# Reading a Roadblock Surface, One Edit at a Time

Let me start with a tryptophan. It sits on a helix of our target, a broad aromatic side chain with a large nonpolar face and one polar edge, so a binder can approach it in more than one way. The target is a Roadblock/LAMTOR2 domain-containing protein from Thermococcus, and the sequence may be one domain of it.

Target sequence: MGLLDRLRKLLRPESQEFLDFKDMLLRKFEISGFLLATTEGLPIGGTLESPEELSAKLPELKKGLAEIEPSNDYLVITPSAVYCILQVTSDVMMLTKGTRVLTWEEIEELKLATREELKL

The tryptophan is W104. Around it the target offers a mixed surface. One strand, D73 to T78, runs through the site with an exposed edge of backbone. Helices contribute the nonpolar L54, L61, L65 and I68, and acidic residues, E67, E69 and E108, lie among them.

The binder is a 69-residue minibinder, and this is where it begins.

Starting design: QEYVFVLAPEDVSPETVRAAFRLFLAFMGEGEGEVEVEPDDSDDPDAEPVSILARETNRLRRYRLRLRR

This is the structural model for those sequences.
């Protein structure tokens, strides 16, 4: 079984593990939606709509931002939502949508919790 | 004409702010268009800024971006 198939099983929407992870994201970080994708643009799992389209676009967005202003992680703060665009591992990216601006220490905690959820 | 207010780190050039914001607009599906950037020293209370390229311990500068269609 390949890595992608293994990760997708960990994030099956009706599993208790997925529901617990979703609840933790909301309670601890005020994140109401998320998407995990490979750096190749393939969806792993999450709650956001149109996951295939978003996953395909996410690596290009991050690559474009990195060519302009290098960083591993980006925050986009809008009047309606706070988005995080994160490099969780070398192969896995995360997009989050929430209501609170996280500190960079909280961003590192979020990345660690996500790696732990994915057994990475 | 439409204006969007953007916060970016003080050490980031206006050209970089424009490029990053154009990438974010494309990602959000808001189409293509010309984006012009200028500094904004006002405290416009009707402005709801977007902040991008945020980094640890950044001091932020506000820009007004004009969107052309």

In its model, the binder's S51 pairs backbone to backbone with the target's I77, while helix 1 lays F24, F27 and M28 against nonpolar target residues.

A word on evidence: nothing here is measured, because the structures are modelled and each effect comes from comparing the interface scores that a structure prediction model gives. At each design, make your guess before I give the outcome. "The parent" always means the best design so far.

## Design 1: E48→V

The first edit is E48→V, on strand 3 of the binder. In the parent, which is still the starting design, E48 lies against the target's P79. The edit trades a charged side chain for a smaller, nonpolar one.

This design is predicted to bind much better, and it becomes the parent. V48 still rests on P79, and the binder's P49 now joins it there. Elsewhere Q1 reaches T103 and A20 meets G64, while I52 gives up V76. A likely reason is that a nonpolar side chain suits proline better than a charged one does.

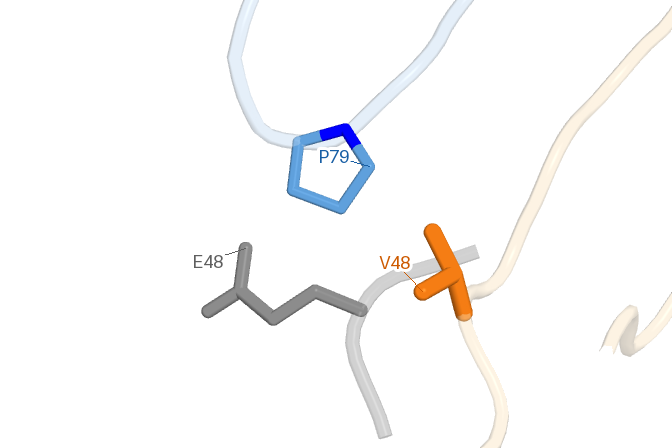
Close-up of E48→V with the old binder laid onto the new pose: old side chain gray, new one orange, target residue P79 blue. Dashes in these pictures mark polar contacts in a single prediction; the text goes by what most predictions agree on, which may be fewer bonds.

## Design 2: F27→I

Now to helix 1, and the edit F27→I. In the parent, F27 touches the target's L54 and L95. Isoleucine stays nonpolar but gives up the aromatic ring.

The model favors the change: the design is predicted to bind better, and it is the new parent. I27 keeps L54, lets go of L95, and picks up K57 and L61. Perhaps the more compact, aliphatic side chain simply fits this patch better than a ring.

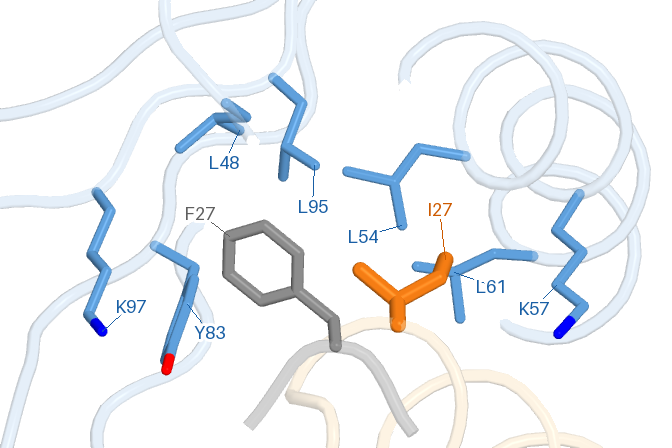
Close-up of F27→I, with target residues L48, L54, K57, L61, Y83, L95 and K97.

## Design 3: S51→I

Back on strand 3, the edit is S51→I. S51 pairs its backbone with that of the target's I77 and also lies against that residue. Isoleucine is larger and nonpolar, and its neighbor across the interface is nonpolar too. Does that help?

It is predicted to bind much worse, so the parent stays. I51 still touches I77, but the backbone pairing is gone. Q1 also loses T103 and W104, and R61 loses E69. The extra bulk may be what disturbs the strand pairing.

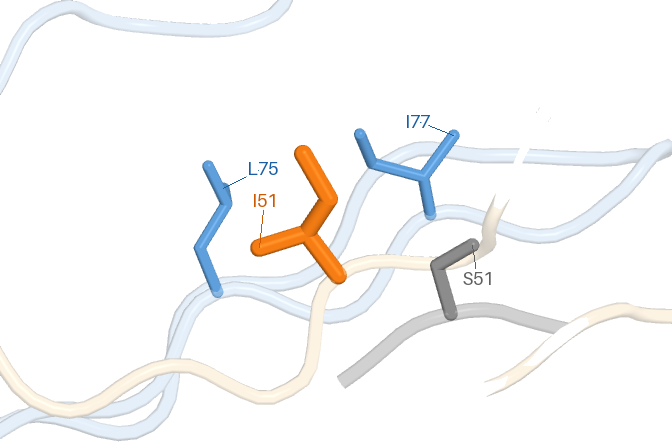
Close-up of S51→I, with target residues L75 and I77.

## Design 4: P14→L

The edit is P14→L, on helix 1. In the parent, P14 has no steady contact with the target.

The prediction hardly moves: this design is expected to bind about as well as the parent, which we keep. L14 finds no steady contact either. Elsewhere, the binder's V17 meets I68 and its E30 hydrogen-bonds to Y83, yet neither gain shows up as better predicted binding. With no direct contact before or after, a small effect is unsurprising.

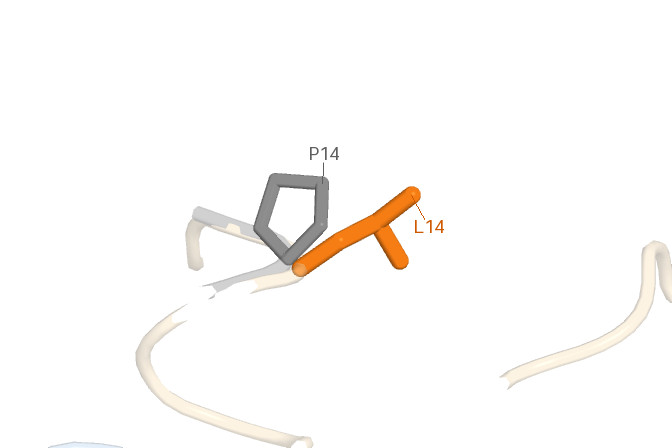
Close-up of P14→L, where no target residue is close enough to be drawn.

## Design 5: A54→S

On strand 3 again, the edit is A54→S. A54 lies against the target's E69 and Y74. Serine is only slightly larger, but it is polar.

Predicted binding is essentially unchanged, and the parent carries on. S54 keeps both neighbors and adds a hydrogen bond to E69. V17 gains I68, while Q1 loses its hydrogen bond to the backbone of W104. The gains and losses may roughly cancel, though the contacts alone can't prove it.

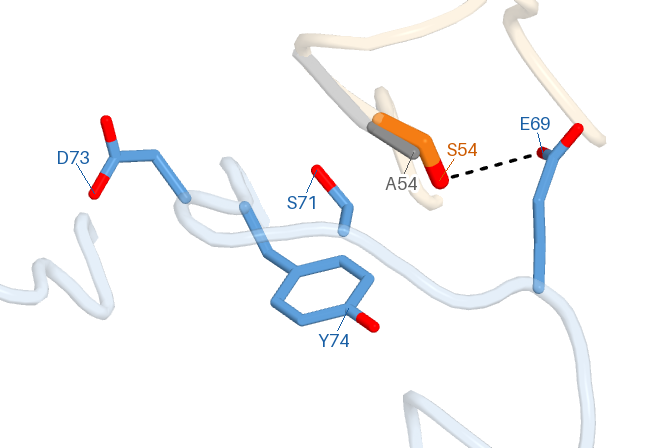
Close-up of A54→S, with target residues E69, S71, D73 and Y74.

## Design 6: A19→R

This edit puts a long, positively charged side chain on helix 1: A19→R. A19 makes no steady contact with the target, but acidic residues are nearby.

The design is predicted to bind about the same, so the parent is kept. The arginine does find a partner, forming a salt bridge with the target's E67. One plausible reading is that the attraction is offset by the cost of drawing two charged groups out of water.

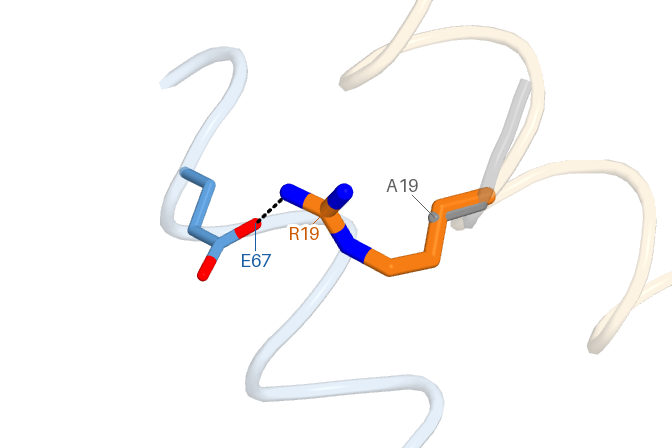
Close-up of A19→R, with target residue E67.

## Design 7: V48→E

We return to position 48 with V48→E. V48 touches the target's P79. The edit restores the glutamate of the starting design, but now with I27 in the background.

It is predicted to bind much worse, and the parent stands. E48 makes only slight contact with P79. Q1 loses its hydrogen bond to the W104 backbone, and R61 loses I68. This mirrors design 1, and the same inference serves: a charged side chain seems poorly matched to proline.

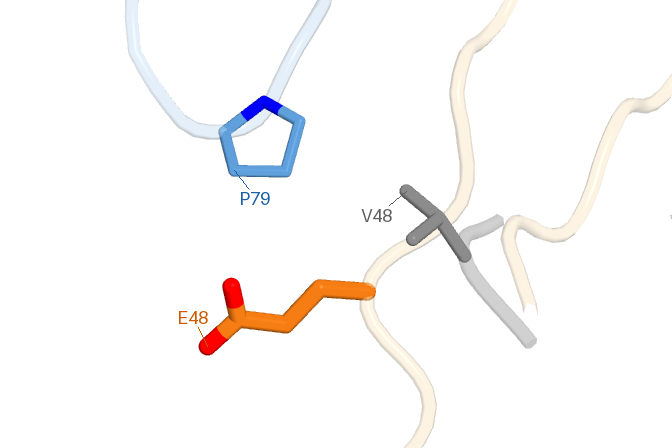
Close-up of V48→E with the old binder laid onto the new pose, and target residue P79.

## Design 8: L53→Y

The edit is L53→Y, on strand 3. L53 pairs backbone to backbone with the target's L75, and it touches both L75 and our tryptophan, W104. Tyrosine brings a ring and a hydroxyl.

There is no real change in predicted binding, so the parent remains. Y53 keeps the backbone pairing and both neighbors. Around it, V17 gains I68, I52 gains Y74, and R61 loses I68. Both side chains offer W104 a nonpolar surface, which may be why the swap costs so little.

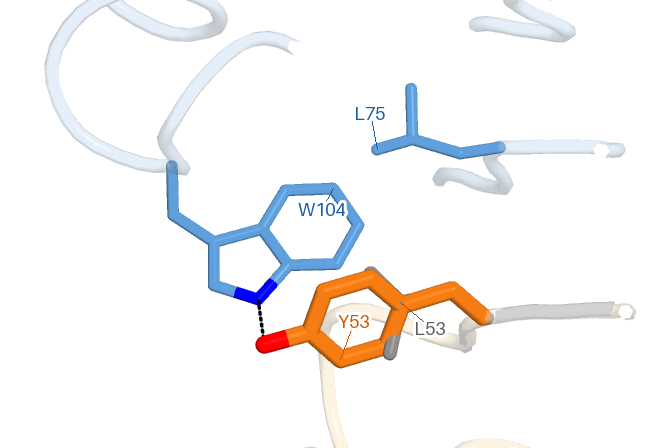
Close-up of L53→Y, with target residues L75 and W104.

## Design 9: T16→V

On helix 1, the edit is T16→V. In the parent, T16 lies against the target's E67. Valine has nearly the same size and shape but no hydroxyl.

The model predicts binding on a par with the parent, which we keep. V16 stays against E67, and V17 picks up I68. T16 makes no hydrogen bond to the target in the parent's model, so losing the hydroxyl probably gives up little.

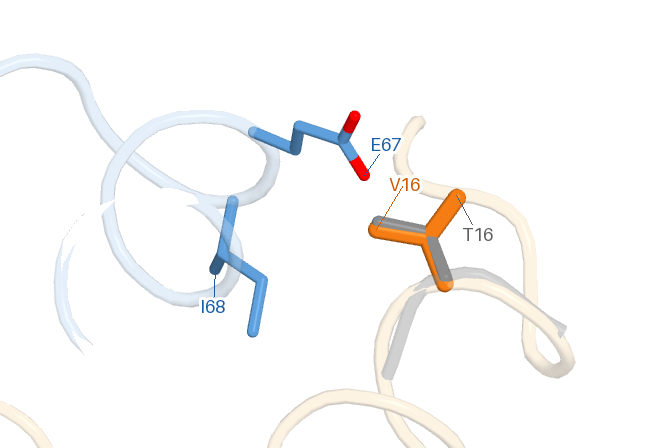
Close-up of T16→V, with target residues E67 and I68.

## Design 10: P49→E

One step along from position 48, the edit is P49→E. P49 touches P79, the same target proline that V48 meets. You have seen glutamate next door, so place your bet.

Here the design is predicted to bind about as well as the parent, and the parent stays. E49 only grazes I77, T78 and P79. V48 loses P79, and R61 loses I68. The contacts thin out, yet the prediction holds steady, and the model doesn't show why.

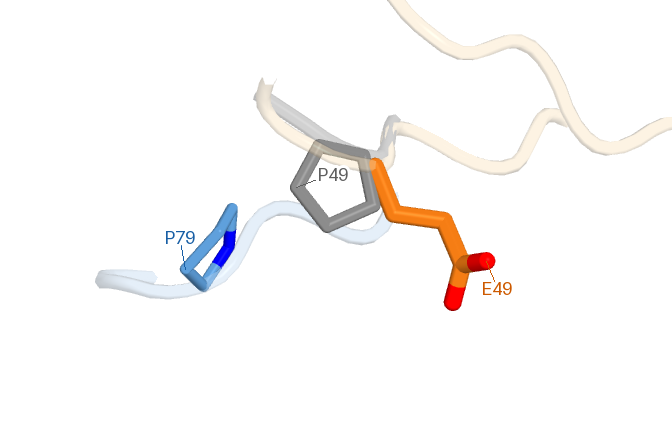
Close-up of P49→E, with target residue P79.

## Design 11: I52→A

The edit is I52→A, on strand 3. I52 reaches two nonpolar target residues, L65 and I68. Alanine stays nonpolar but is much smaller.

This one is predicted to bind much worse, and the parent is unchanged. The model doesn't settle on a trustworthy arrangement, so there are no new contacts to read. The likely reason is lost nonpolar bulk, since alanine is too short to fill the space isoleucine occupied.

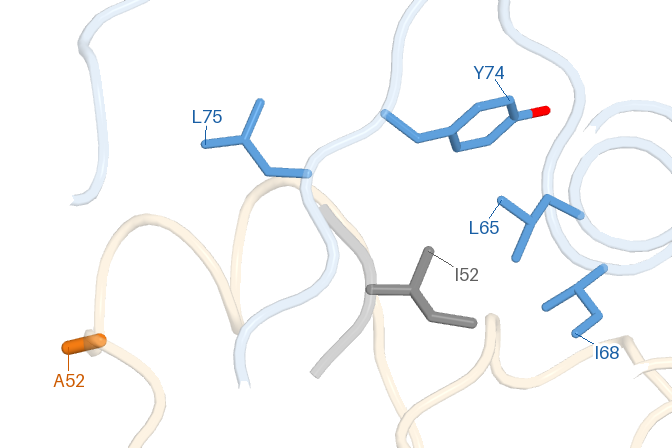
Close-up of I52→A, the variant laid onto the earlier design's pose, with target residues L65, I68, Y74 and L75.

## Design 12: E56→F

Into the loop after strand 3, with E56→F. E56 does two jobs: its backbone hydrogen-bonds to the target's S71, which it also touches, and its side chain hydrogen-bonds to N72.

The design is predicted to bind much worse, so we keep the parent. Again the model gives no reliable pose, and the new contacts are unknown. Phenylalanine can't replace the side chain's hydrogen bond to N72, and that is a reasonable suspect.

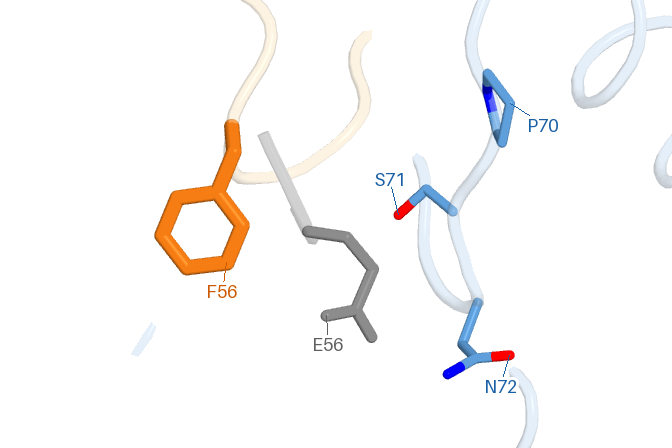
Close-up of E56→F, the variant laid onto the earlier design's pose, with target residues P70, S71 and N72.

## Design 13: A54→N

Position 54 again, now with A54→N. A54 sits against E69 and Y74 of the target. Serine has already been tried here, and asparagine is also polar, but larger.

It is predicted to bind much worse, and the parent holds. No dependable pose emerges, so the contacts can't say what N54 does. Since serine is expected to be accepted, polarity alone is an unlikely culprit; size is the better guess.

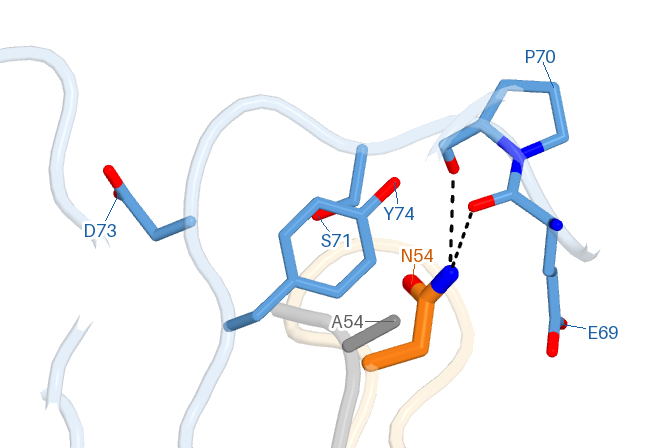
Close-up of A54→N, with target residues E69, P70, S71, D73 and Y74.

## Design 14: I27→Y

Back to helix 1 for I27→Y. I27 touches the target's L54, K57 and L61. Tyrosine restores a ring and adds a hydroxyl.

The design is predicted to bind worse, so the parent remains. Y27 gains a hydrogen bond to the backbone of L54 and keeps L54 and K57, but loses L61. L23 loses L61 as well, and R61 loses I68. As with the original phenylalanine, an aromatic side chain seems to suit this patch less well than isoleucine.

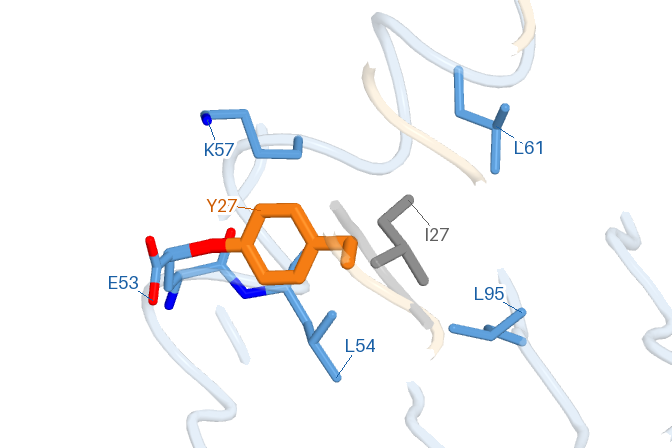
Close-up of I27→Y, with target residues E53, L54, K57, L61 and L95.

## Design 15: Y3→F

The edit is Y3→F, in a loop near the start of the binder. Y3 makes only passing contact with the target's V101. Phenylalanine keeps the ring and drops the hydroxyl.

Predicted binding stays level, and so does the parent. F3 has no steady contact with the target. Very little was at stake in the first place, which probably explains the quiet result.

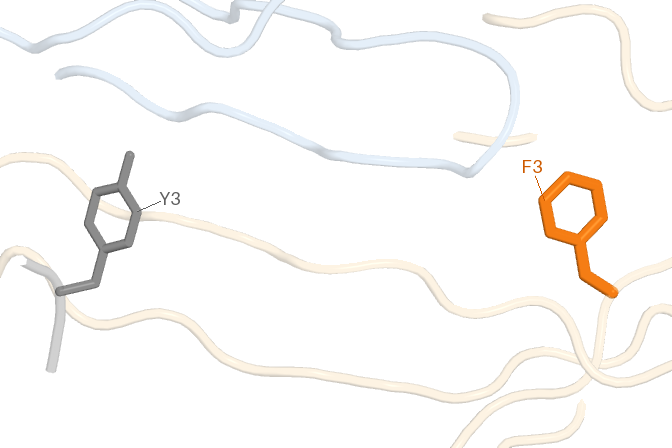
Close-up of Y3→F with the old binder laid onto the new pose; no target residue is close enough to be drawn.

## Design 16: N58→V

On strand 4, the edit is N58→V. N58 hydrogen-bonds to W104, at the tryptophan's polar edge. Valine is nonpolar, and so is most of the tryptophan.

The design is predicted to bind much worse, and the parent stays. There is no trustworthy pose to inspect. What we can say is that valine's side chain can't make that hydrogen bond, and its loss is a likely part of the story.

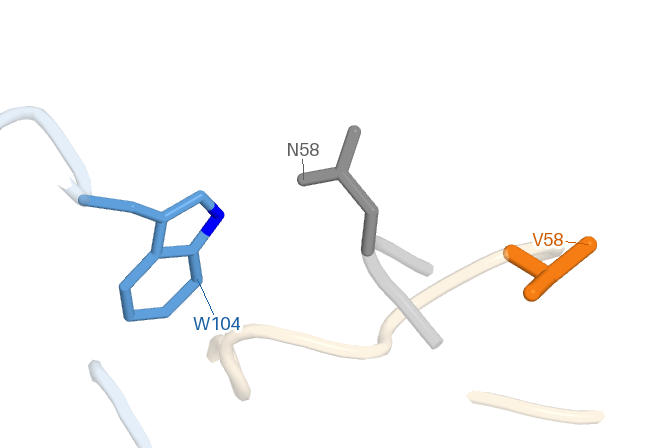
Close-up of N58→V, the variant laid onto the earlier design's pose, with target residue W104.

## Design 17: N58→D

Same position, gentler edit: N58→D. The parent's N58 has its hydrogen bond to W104, and aspartate is almost the same size but negatively charged.

This too is predicted to bind much worse, leaving the parent in place. Yet D58 still hydrogen-bonds to W104. What disappears is at Q1, which loses both T103 and its hydrogen bond to the W104 backbone. The added charge may be the problem, but the contacts don't fully explain so large a drop.

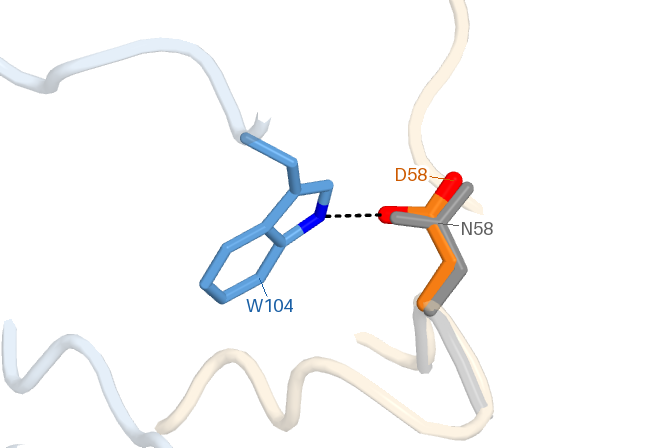
Close-up of N58→D, with target residue W104.

## Design 18: A54→E

Position 54 once more, with A54→E. A54 lies against E69 and Y74, and the edit brings in a long, negatively charged side chain.

It is predicted to bind much worse, and the parent is kept. No confident arrangement appears, so there are no contacts to interpret. Glutamate is far bulkier than alanine, and it would also bring a negative charge close to the target's own E69, so a poor fit is easy to imagine.

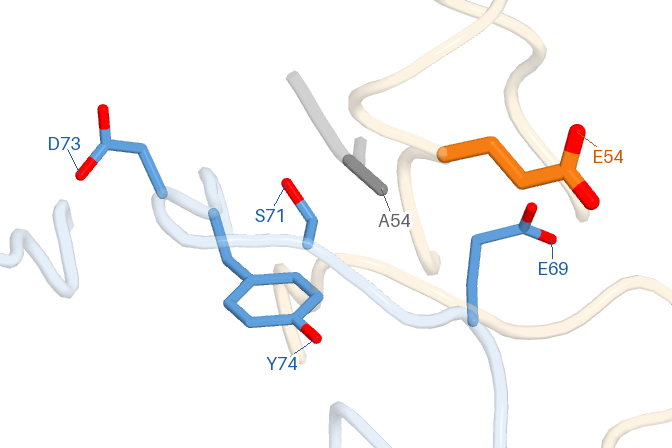
Close-up of A54→E, the variant laid onto the earlier design's pose, with target residues E69, S71, D73 and Y74.

## What this target wants

The best design is the starting one with two edits, E48→V and F27→I. It is predicted to bind much better than the start, with a confidently modelled interface.

Final design: QEYVFVLAPEDVSPETVRAAFRLFLAIMGEGEGEVEVEPDDSDDPDAVPVSILARETNRLRRYRLRLRR

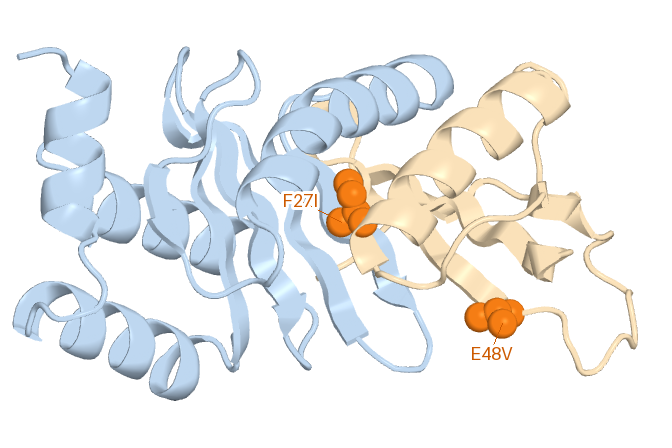
The whole final complex, target pale blue and binder pale orange, with the side chains that differ from the start as orange spheres.

The predictions favor building around strand 3 of the binder, whose S51 and L53 pair with the backbones of the target's I77 and L75. Keep position 51 small: isoleucine there is predicted to cost a great deal. Give position 52 nonpolar bulk to meet L65 and I68, since alanine fares badly. At 48, facing P79, choose valine over glutamate, a preference seen in both directions. That warning doesn't extend to 49, where glutamate is predicted to be harmless.

Position 54, beside E69 and Y74, calls for a small side chain. Alanine and serine are predicted to do equally well, asparagine and glutamate much worse. At 53, leucine and tyrosine both look acceptable against L75 and W104.

On helix 1, position 27 favors isoleucine over either aromatic tried, against L54, K57 and L61.

Two polar positions deserve care. Keep E56, which bonds to N72, and N58, which bonds to W104. For N58, keeping the hydrogen bond isn't enough, because aspartate keeps it and is still predicted to do much worse.

Positions 3, 14, 16 and 19 barely respond to the edits tried, even when one adds a salt bridge. R55 was never varied, but its modelled salt bridges to D73 and E108 suggest leaving it alone.

So the tryptophan we began with is met from two sides in the model: nonpolar surface from L53, and a hydrogen bond from N58. Whether the real protein agrees is a question for the bench.